# A nanobody against a Bacillus SCP2 sterol-binding domain

The surface we are looking at is a stretch of beta strands and their adjoining loops, where small polar side chains and acids lie among hydrophobic patches. It belongs to an SCP2 sterol-binding domain-containing protein from Bacillus, and a nanobody covers it with its three CDR loops and part of its framework.

Here is the target: MSIFEPFIVSFNQKSHLHSLVRHAPLQVCIDTEKGVYFLSIENEVAHAPQQLNSINEGSDTVTISTSYNSALELLYGKIKLREAQTQQLLTISGSLRATLLLEAILFLAKPDEQCA

And here is the starting nanobody: QVQLVESGGGLVQAGGSLRLSCAASGYTSSINQMGWFRQAPGKEREGVAAMFLRSGRTLYADSVKGRFTISRDKGKNTVYLQMDSLKPEDTATYYCAAASGVEDFNAFDHWGQGTQVTVSS

Predicted structure:
């Protein structure tokens, strides 16, 4: 089960956010002590692949390294991405454009109080 | 800031093996991924293998899956590429790369100078 599932359900239901990614596909990896988790947003749809298809130096892939619990706090909107980076709770690699886009959609599409 | 040093390249006959090493030094605390890329003359640089450093999860290009293995020393930012069953098509300059920051264009923002691997038939 992917830690991205609550976010994926929320994002895909919030159609007003899909224009943010219409021409900006996004791939994310979160590396934790419990495993690595993948998110792909293509054609305005989010899903959680088992792995990325290739190793590309020029892709819009954002890689986050953090603890499992910090990853959950990020995905439930308890802390913003760059705020967590400033507090040294995680490291980020990727393009600035993709990182800023990811921060926006994680915050705007955070799951509501139904969370689990 | 981050310095990457490759070693282990050389000349080998088809079917042979080589082991490449890459040591990262400097401000390594932000490195979250390390990998190997290669470039043959006249071709675009392509990813070969990568490792996520917190989990140890690995990724491979289809062309090397089952023949190449990326690994690391415990507690260090040193990665290895074990290359078995080498083919003439594997001839290239091999680069170590690390992902440690936010850049406009690339996930991998630190690169070594490369080491030549030549596979003779």
């Amino acid at each position: 089960m992917s830690i991205f599932e609550p976010f994926i359900v929320s994002f895909n239901q919030k159609s007003h956010l899909h224009s943010l990614v219409r021409h900006a596909p996004l791939q994310v990896c979160i590396d934790t002590e419990k495993g690595v988790y993948f998110l792909s947003i293509e054609n305005e749809v989010a899903h959680a692949p088992q792995q990325l298809n290739s190793i590309n130096e020029g892709s819009d892939t954002v890689t986050i390294s953090t603890s499992y619990n910090s990853a959950l706090e990020l995905l439930y909107g308890k802390i913003k991405l760059r705020e967590a980076q400033t507090q040294q709770l995680l490291t980020i690699s990727g393009s600035l454009r993709a990182t800023l886009l990811l921060e926006a959609i994680l915050f705007l599409a955070k799951p509501d109080e139904q969370c689990a | 800031q981050v310095q990457l040093v490759e070693s282990g390249g050389g000349l080998v006959q088809a079917g042979g093996s080589l082991r490449l090493s890459c040591a990262a030094s400097g401000y390594t605390s932000s490195i979250n991924q390390m990998g190997w890329f290669r470039q043959a003359p006249g071709k675009e640089r392509e990813g070969v293998a990568a490792m996520f450093l917190r989990s140890g999860r690995t990724l491979y290009a289809d062309s090397v899956k089952g023949r190449f293995t990326i690994s690391r020393d415990k507690g260090k930012n040193t990665v290895y590429l074990q290359m078995d069953s080498l083919k003439p098509e594997d001839t290239a300059t091999y680069y170590c790369a690390a992902a440690s920051g936010v850049e406009d264009f690339n996930a991998f923002d630190h690169w070594g100078q490369g080491t030549q691997v030549t596979v003779s038939s």

Residues are numbered sequentially along each chain, without an antibody numbering scheme. Every structure and binding effect here is a model prediction, and experiments might disagree. Each step makes one replacement in the template, the best design up to that point.

## Step 1: A107G

Under A107G, the predicted affinity hardly moves, so the template stays. Binder Ala107, in CDR3, makes a backbone hydrogen bond with target Glu57. Glycine loses it, but neighbouring Phe108 picks up a backbone bond to the same glutamate, which may compensate.

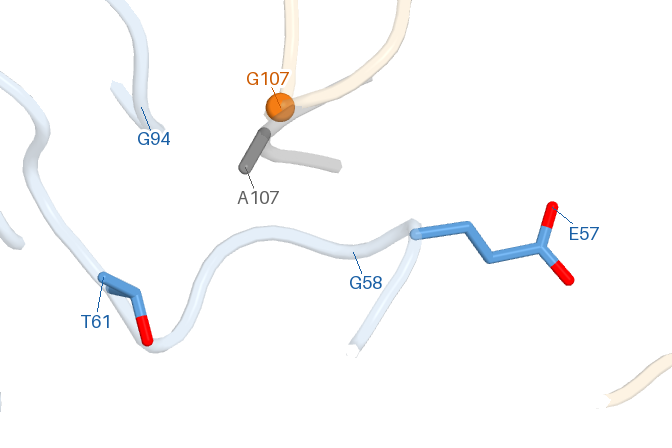
A107G is shown near target Glu57, Gly58, Thr61 and Gly94, with the old side chain gray, the new orange and target residues blue, as in every close-up. Each close-up shows one of several predicted models, with close polar atoms joined by dashes; only those that persist from model to model count as bonds in the text.

## Step 2: R54S

R54S leaves the modelled hold on the target looser, and we keep arginine. In CDR2, Arg54 lies against target Asp31, Thr32 and Thr66, and hydrogen-bonds to Ser65 and the Thr66 backbone. Serine retains only the bond from its own backbone to Asp31, apparently lacking the reach for the rest.

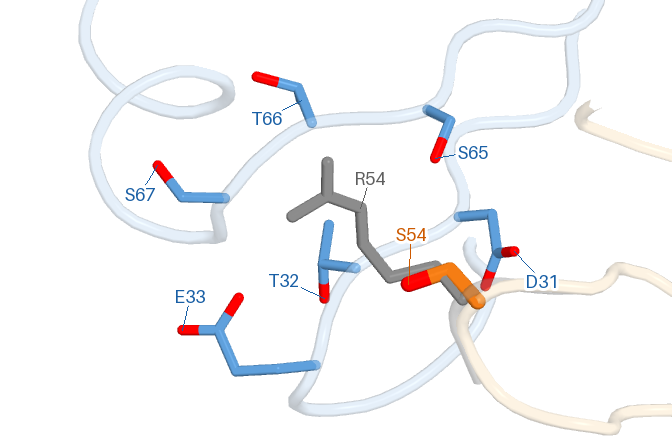
R54S is shown with target Asp31, Thr32, Ser65 and Thr66.

## Step 3: R57H

With R57H, predicted engagement of the target improves, giving us a new template. CDR2's Arg57 touches target Val36 and hydrogen-bonds to the Gln50 backbone. Histidine gives up that bond but stays against Val36, while binder Leu59 gains contact with target Leu52. Perhaps the compact ring lets this region settle more closely.

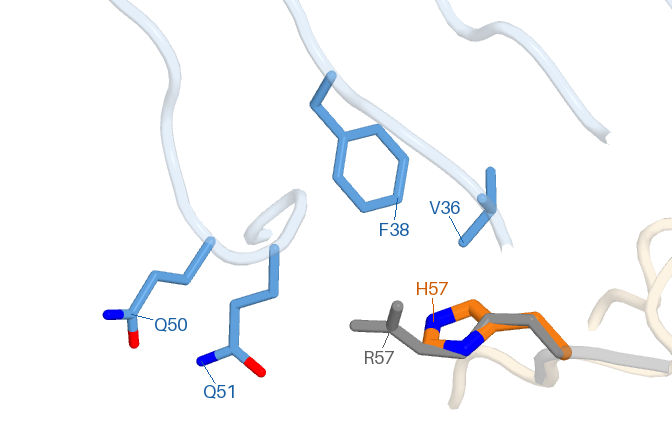
R57H is shown with target Val36, Phe38, Gln50 and Gln51.

## Step 4: L59S

If we make L59S, the template remains the better predicted binder. Leu59, in CDR2, rests against target Leu52 and Ile55, whereas serine only grazes Ile55. Binder Asn32 and Leu53 also lose a hydrogen bond each. A small hydroxyl seems a poor substitute on this greasy patch.

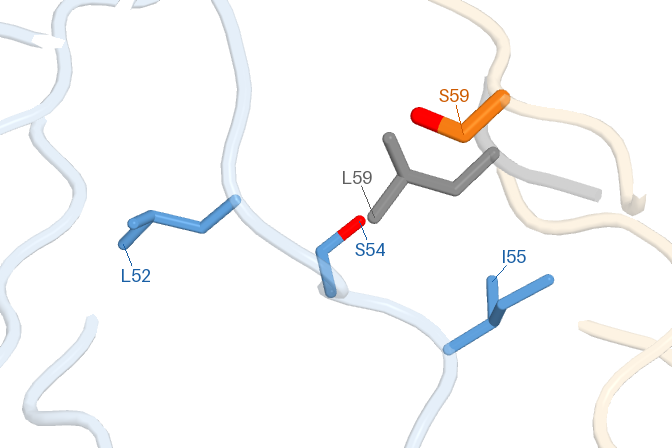
L59S is shown with target Leu52, Ser54 and Ile55.

## Step 5: S55R

Under S55R, computed affinity falls sharply, and we keep serine. CDR2's Ser55 sits against target Gly35 and bonds to Asp31 through both backbone and side chain. Arginine might seem a natural partner for an aspartate, but the variant has no reliable binding pose. The space probably suits only a small residue.

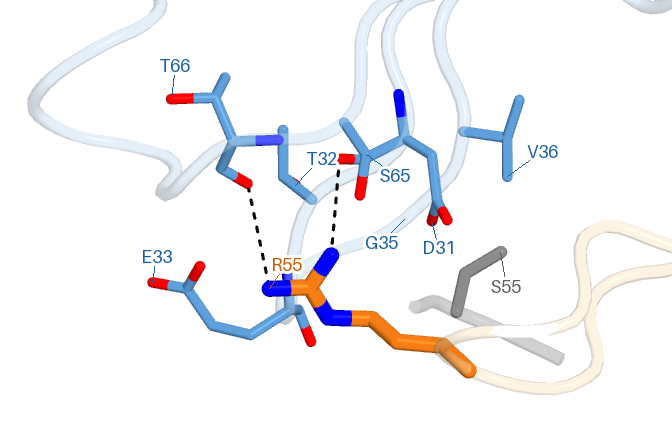
S55R is shown with target Asp31, Gly35 and Val36.

## Step 6: F108S

F108S leaves the predicted hold far looser, so phenylalanine stays. This CDR3 ring lies against target Asn56 and Glu57, and with serine the nanobody cannot be placed with confidence. The ring may both cover that target loop and support the shape of CDR3.

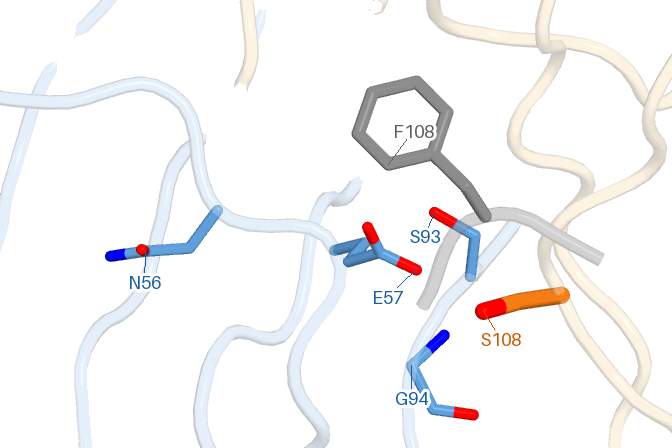
F108S, laid onto the template's pose, is shown with target Asn56, Glu57, Ser93 and Gly94.

## Step 7: A99L

The predicted effect of A99L is reduced engagement, and the template is unchanged. Ala99, in CDR3, just brushes target Ser93. Leucine reaches both Ser93 and Thr63, but binder Asn32 loses its hold on Thr63, and Leu59 loses target Leu52. The added bulk seems to displace its neighbours.

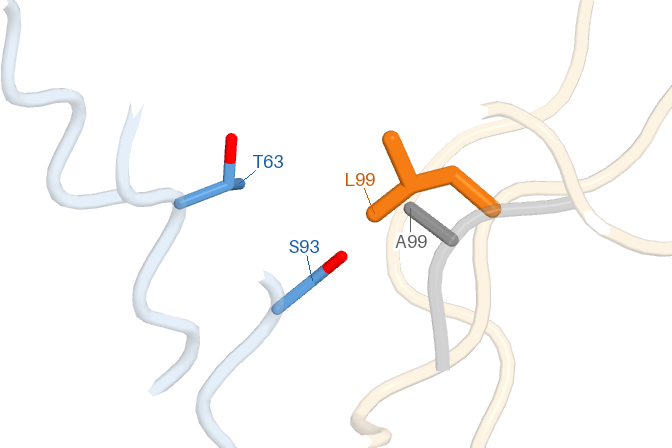
A99L is shown with target Thr63 and Ser93.

## Step 8: F52E

If F52E goes ahead, the template wins by a wide predicted margin. Phe52, in CDR2, nestles among target Cys29, Asp31, Val36, Phe38 and Thr63. Glutamate yields no dependable pose, plausibly because it removes the ring and puts negative charge on a largely nonpolar patch beside an aspartate.

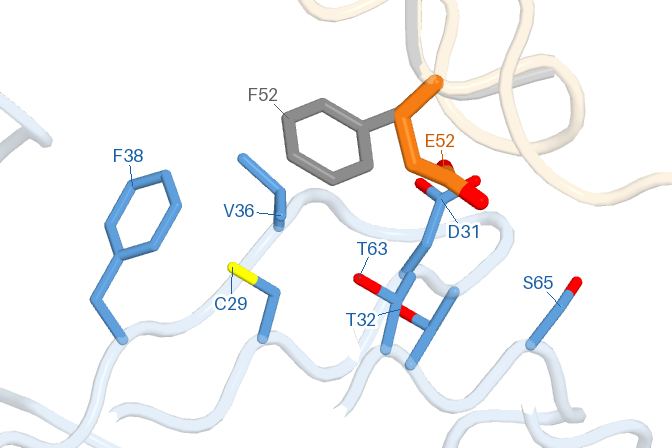
F52E, laid onto the template's pose, is shown with target Cys29, Asp31, Val36, Phe38 and Thr63.

## Step 9: A107Y

Under A107Y, predicted affinity moves upward, and tyrosine joins histidine in the template. Where alanine offers a backbone bond to target Glu57, tyrosine spreads across Asn56, Glu57, Thr61, Thr63 and Ser93 and hydrogen-bonds to Thr63. The Ala99 backbone also gains a bond to target Ser93. Filling this space appears to outweigh the losses, which include binder Asn32 leaving Thr63 and Trp111 leaving Glu57.

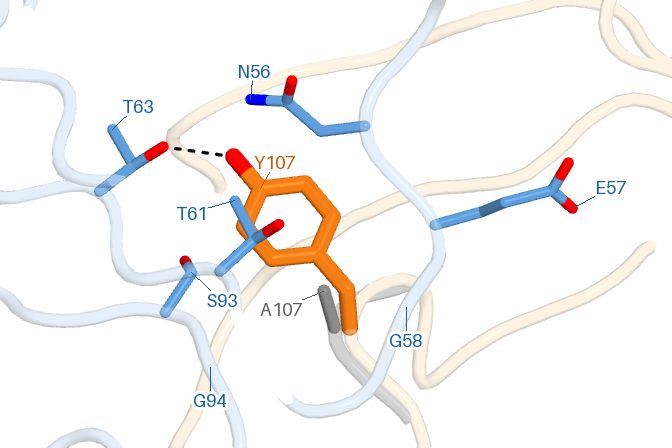
A107Y is shown with target Asn56, Glu57, Thr61, Thr63 and Ser93.

## Step 10: V102T

V102T loosens the modelled hold, so valine stays. CDR3's Val102 leans on target Ile92 and Leu96. Threonine has nearly the same shape, yet makes no lasting contact, and binder Ala99 and Glu103 lose their backbone bonds to the target. Trading a methyl for a hydroxyl probably unseats a hydrophobic anchor for the loop.

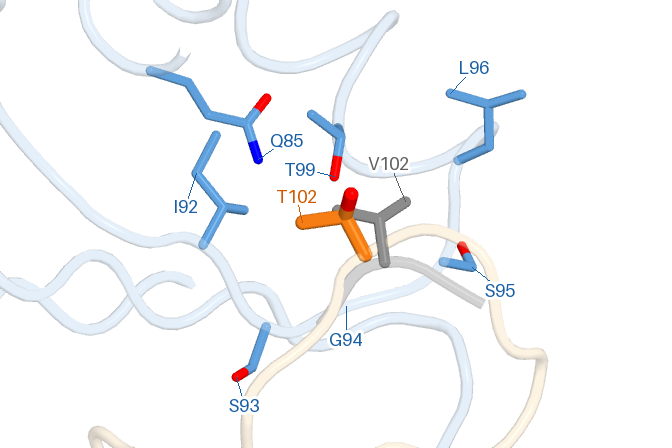
V102T is shown with target Ile92, Gly94, Leu96 and Thr99.

## Step 11: G101S

With G101S, computed engagement improves, and serine enters the template. At this CDR3 position, both residues make the same backbone hydrogen bond with target Gly94, so the contacts do not explain the gain. One possibility is that serine, being less flexible, steadies the loop.

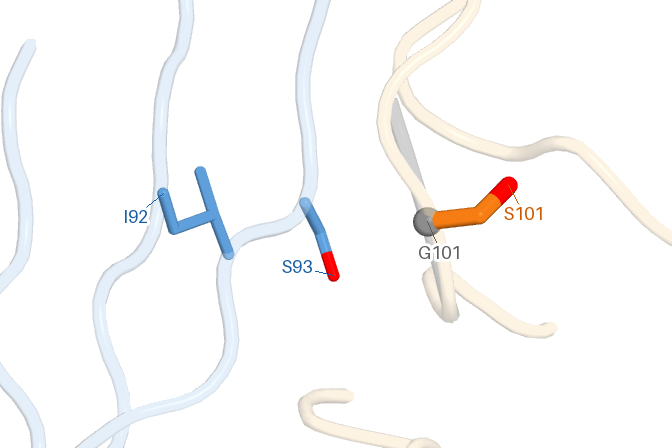
G101S is shown with target Ile92 and Ser93.

## Step 12: R54Y

If we make R54Y, the template is about matched in predicted binding, and arginine stays. Tyrosine loses arginine's hydrogen bonds to target Ser65 and Thr66, but keeps the backbone bond to Asp31 and covers Asp31, Thr32, Glu33, Ser65 and Thr66. Alongside the serine result, this suggests that coverage matters more here than positive charge.

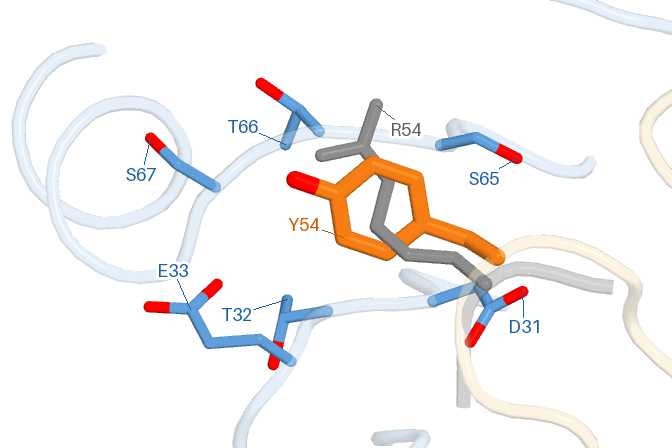
R54Y is shown with target Asp31, Thr32, Glu33, Ser65 and Thr66.

## Step 13: Y107Q

Under Y107Q, predicted affinity drops steeply, and we keep tyrosine. Glutamine still touches target Thr61 and bonds to Thr63, and it adds bonds to the backbones of Asn56 and Glu57. But the ring's contact with Ser93 goes, as do the bonds from binder Ala99 and Ser100 to that serine. Extra hydrogen bonds apparently cannot replace the broad aromatic surface.

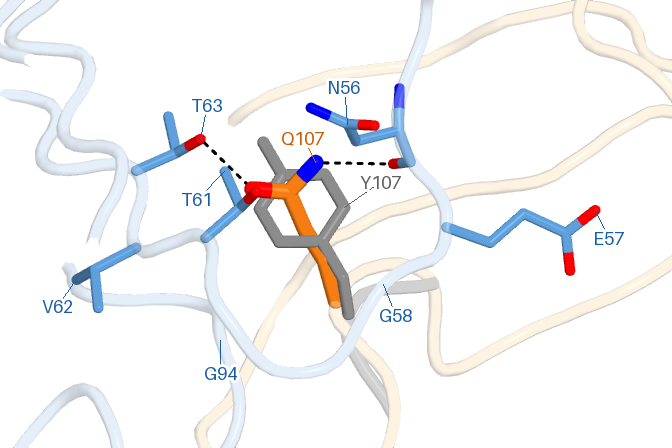
Y107Q is shown with target Asn56, Glu57, Thr61 and Thr63.

## Step 14: H57W

H57W leaves the computed hold much looser, so histidine remains. Tryptophan extends histidine's contact with target Val36 to Phe38 and Gln51. Over in CDR3, however, Ala99 and Ser100 lose their bonds to target Ser93, and Phe108 loses Ile55. The larger ring may shift the whole nanobody.

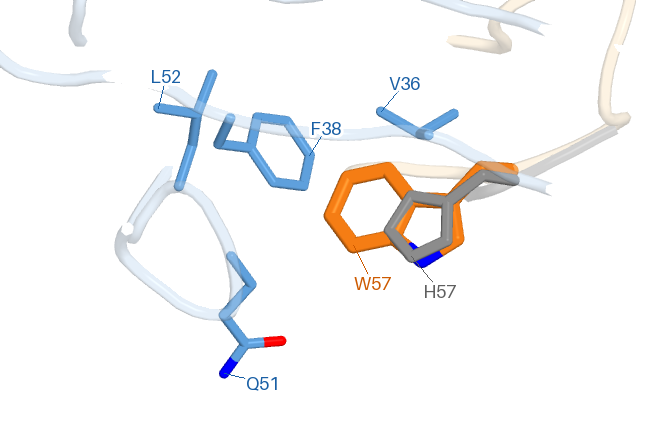
H57W is shown with target Val36, Phe38, Gln51 and Leu52.

## Step 15: N32G

The predicted effect of N32G is greatly reduced engagement, and asparagine stays. In CDR1, Asn32 touches target Ser65 and Ser93 and hydrogen-bonds to Thr91 and Ser93. Glycine only skims the surface, and new contacts around the target's Ile55 to Glu57 loop do not compensate. The amide seems well matched to this cluster of hydroxyls.

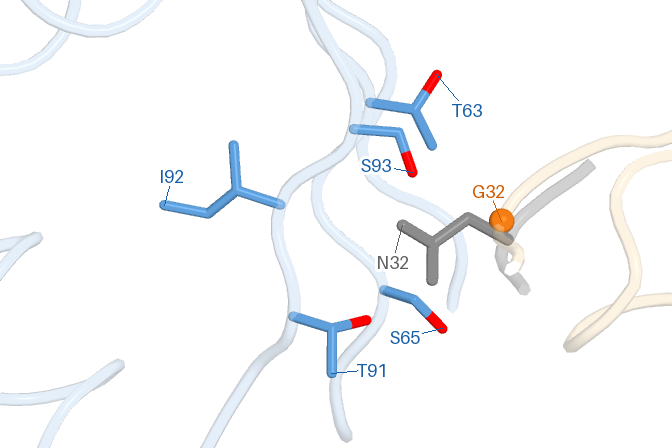
N32G is shown with target Thr63, Ser65, Thr91 and Ser93.

## Step 16: F52N

If F52N goes ahead, the template is by far the better predicted binder, and we keep it. Asparagine replaces the ring lying among target Cys29, Val36 and Phe38, and no trustworthy pose emerges. Since this neutral residue fares like glutamate, losing the hydrophobic ring is the likely common cause.

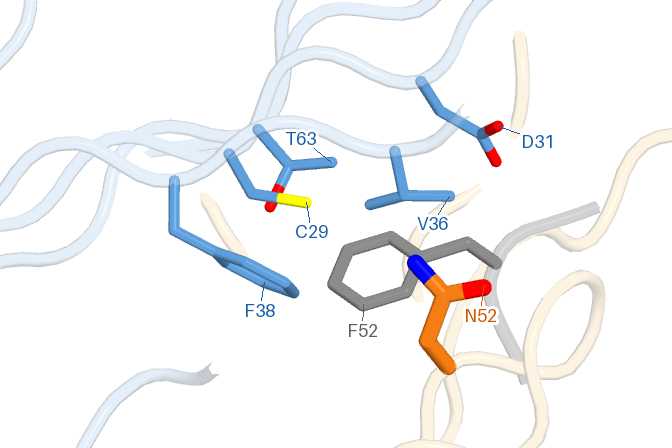
F52N is shown with target Cys29, Asp31, Val36, Phe38 and Thr63.

## The resulting design

The best design carries R57H, A107Y and G101S. It has a confidently modelled interface and is predicted to bind far better than the starting nanobody.

Here is its sequence: QVQLVESGGGLVQAGGSLRLSCAASGYTSSINQMGWFRQAPGKEREGVAAMFLRSGHTLYADSVKGRFTISRDKGKNTVYLQMDSLKPEDTATYYCAAASSVEDFNYFDHWGQGTQVTVSS

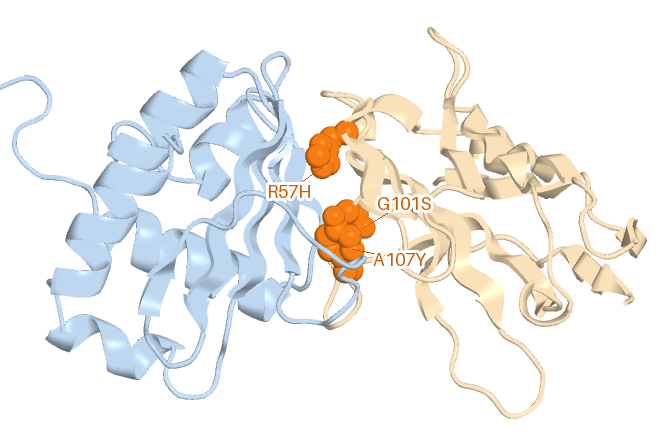
The final complex is shown with the target pale blue, the binder pale orange and side chains that differ from the start as orange spheres.

## What this target wants

The predictions favor aromatic rings at three binder positions: Phe52 on the target's Val36 and Phe38 patch, Tyr107 across Thr61, Thr63 and Ser93, and Phe108 against the loop bearing Glu57. They also favor nonpolar side chains at Leu59, facing target Leu52 and Ile55, and at Val102, facing Ile92 and Leu96.

Among the polar contacts, they favor a small hydrogen-bonding residue at binder position 55 for target Asp31, and asparagine at 32 for Thr91 and Ser93. Position 54 does best with something large, either arginine or tyrosine, while histidine suits 57 and serine suits 101. Framework Arg45 forms a salt bridge with target Glu57, though no step tests it.

What the predictions discourage is trading the hydrophobic anchors for polar residues, or adding bulk at 55, 57 or 99. A replacement that gains contacts of its own can still be expected to weaken binding when it costs others, such as the CDR3 backbone bonds around target Ser93 and Gly94.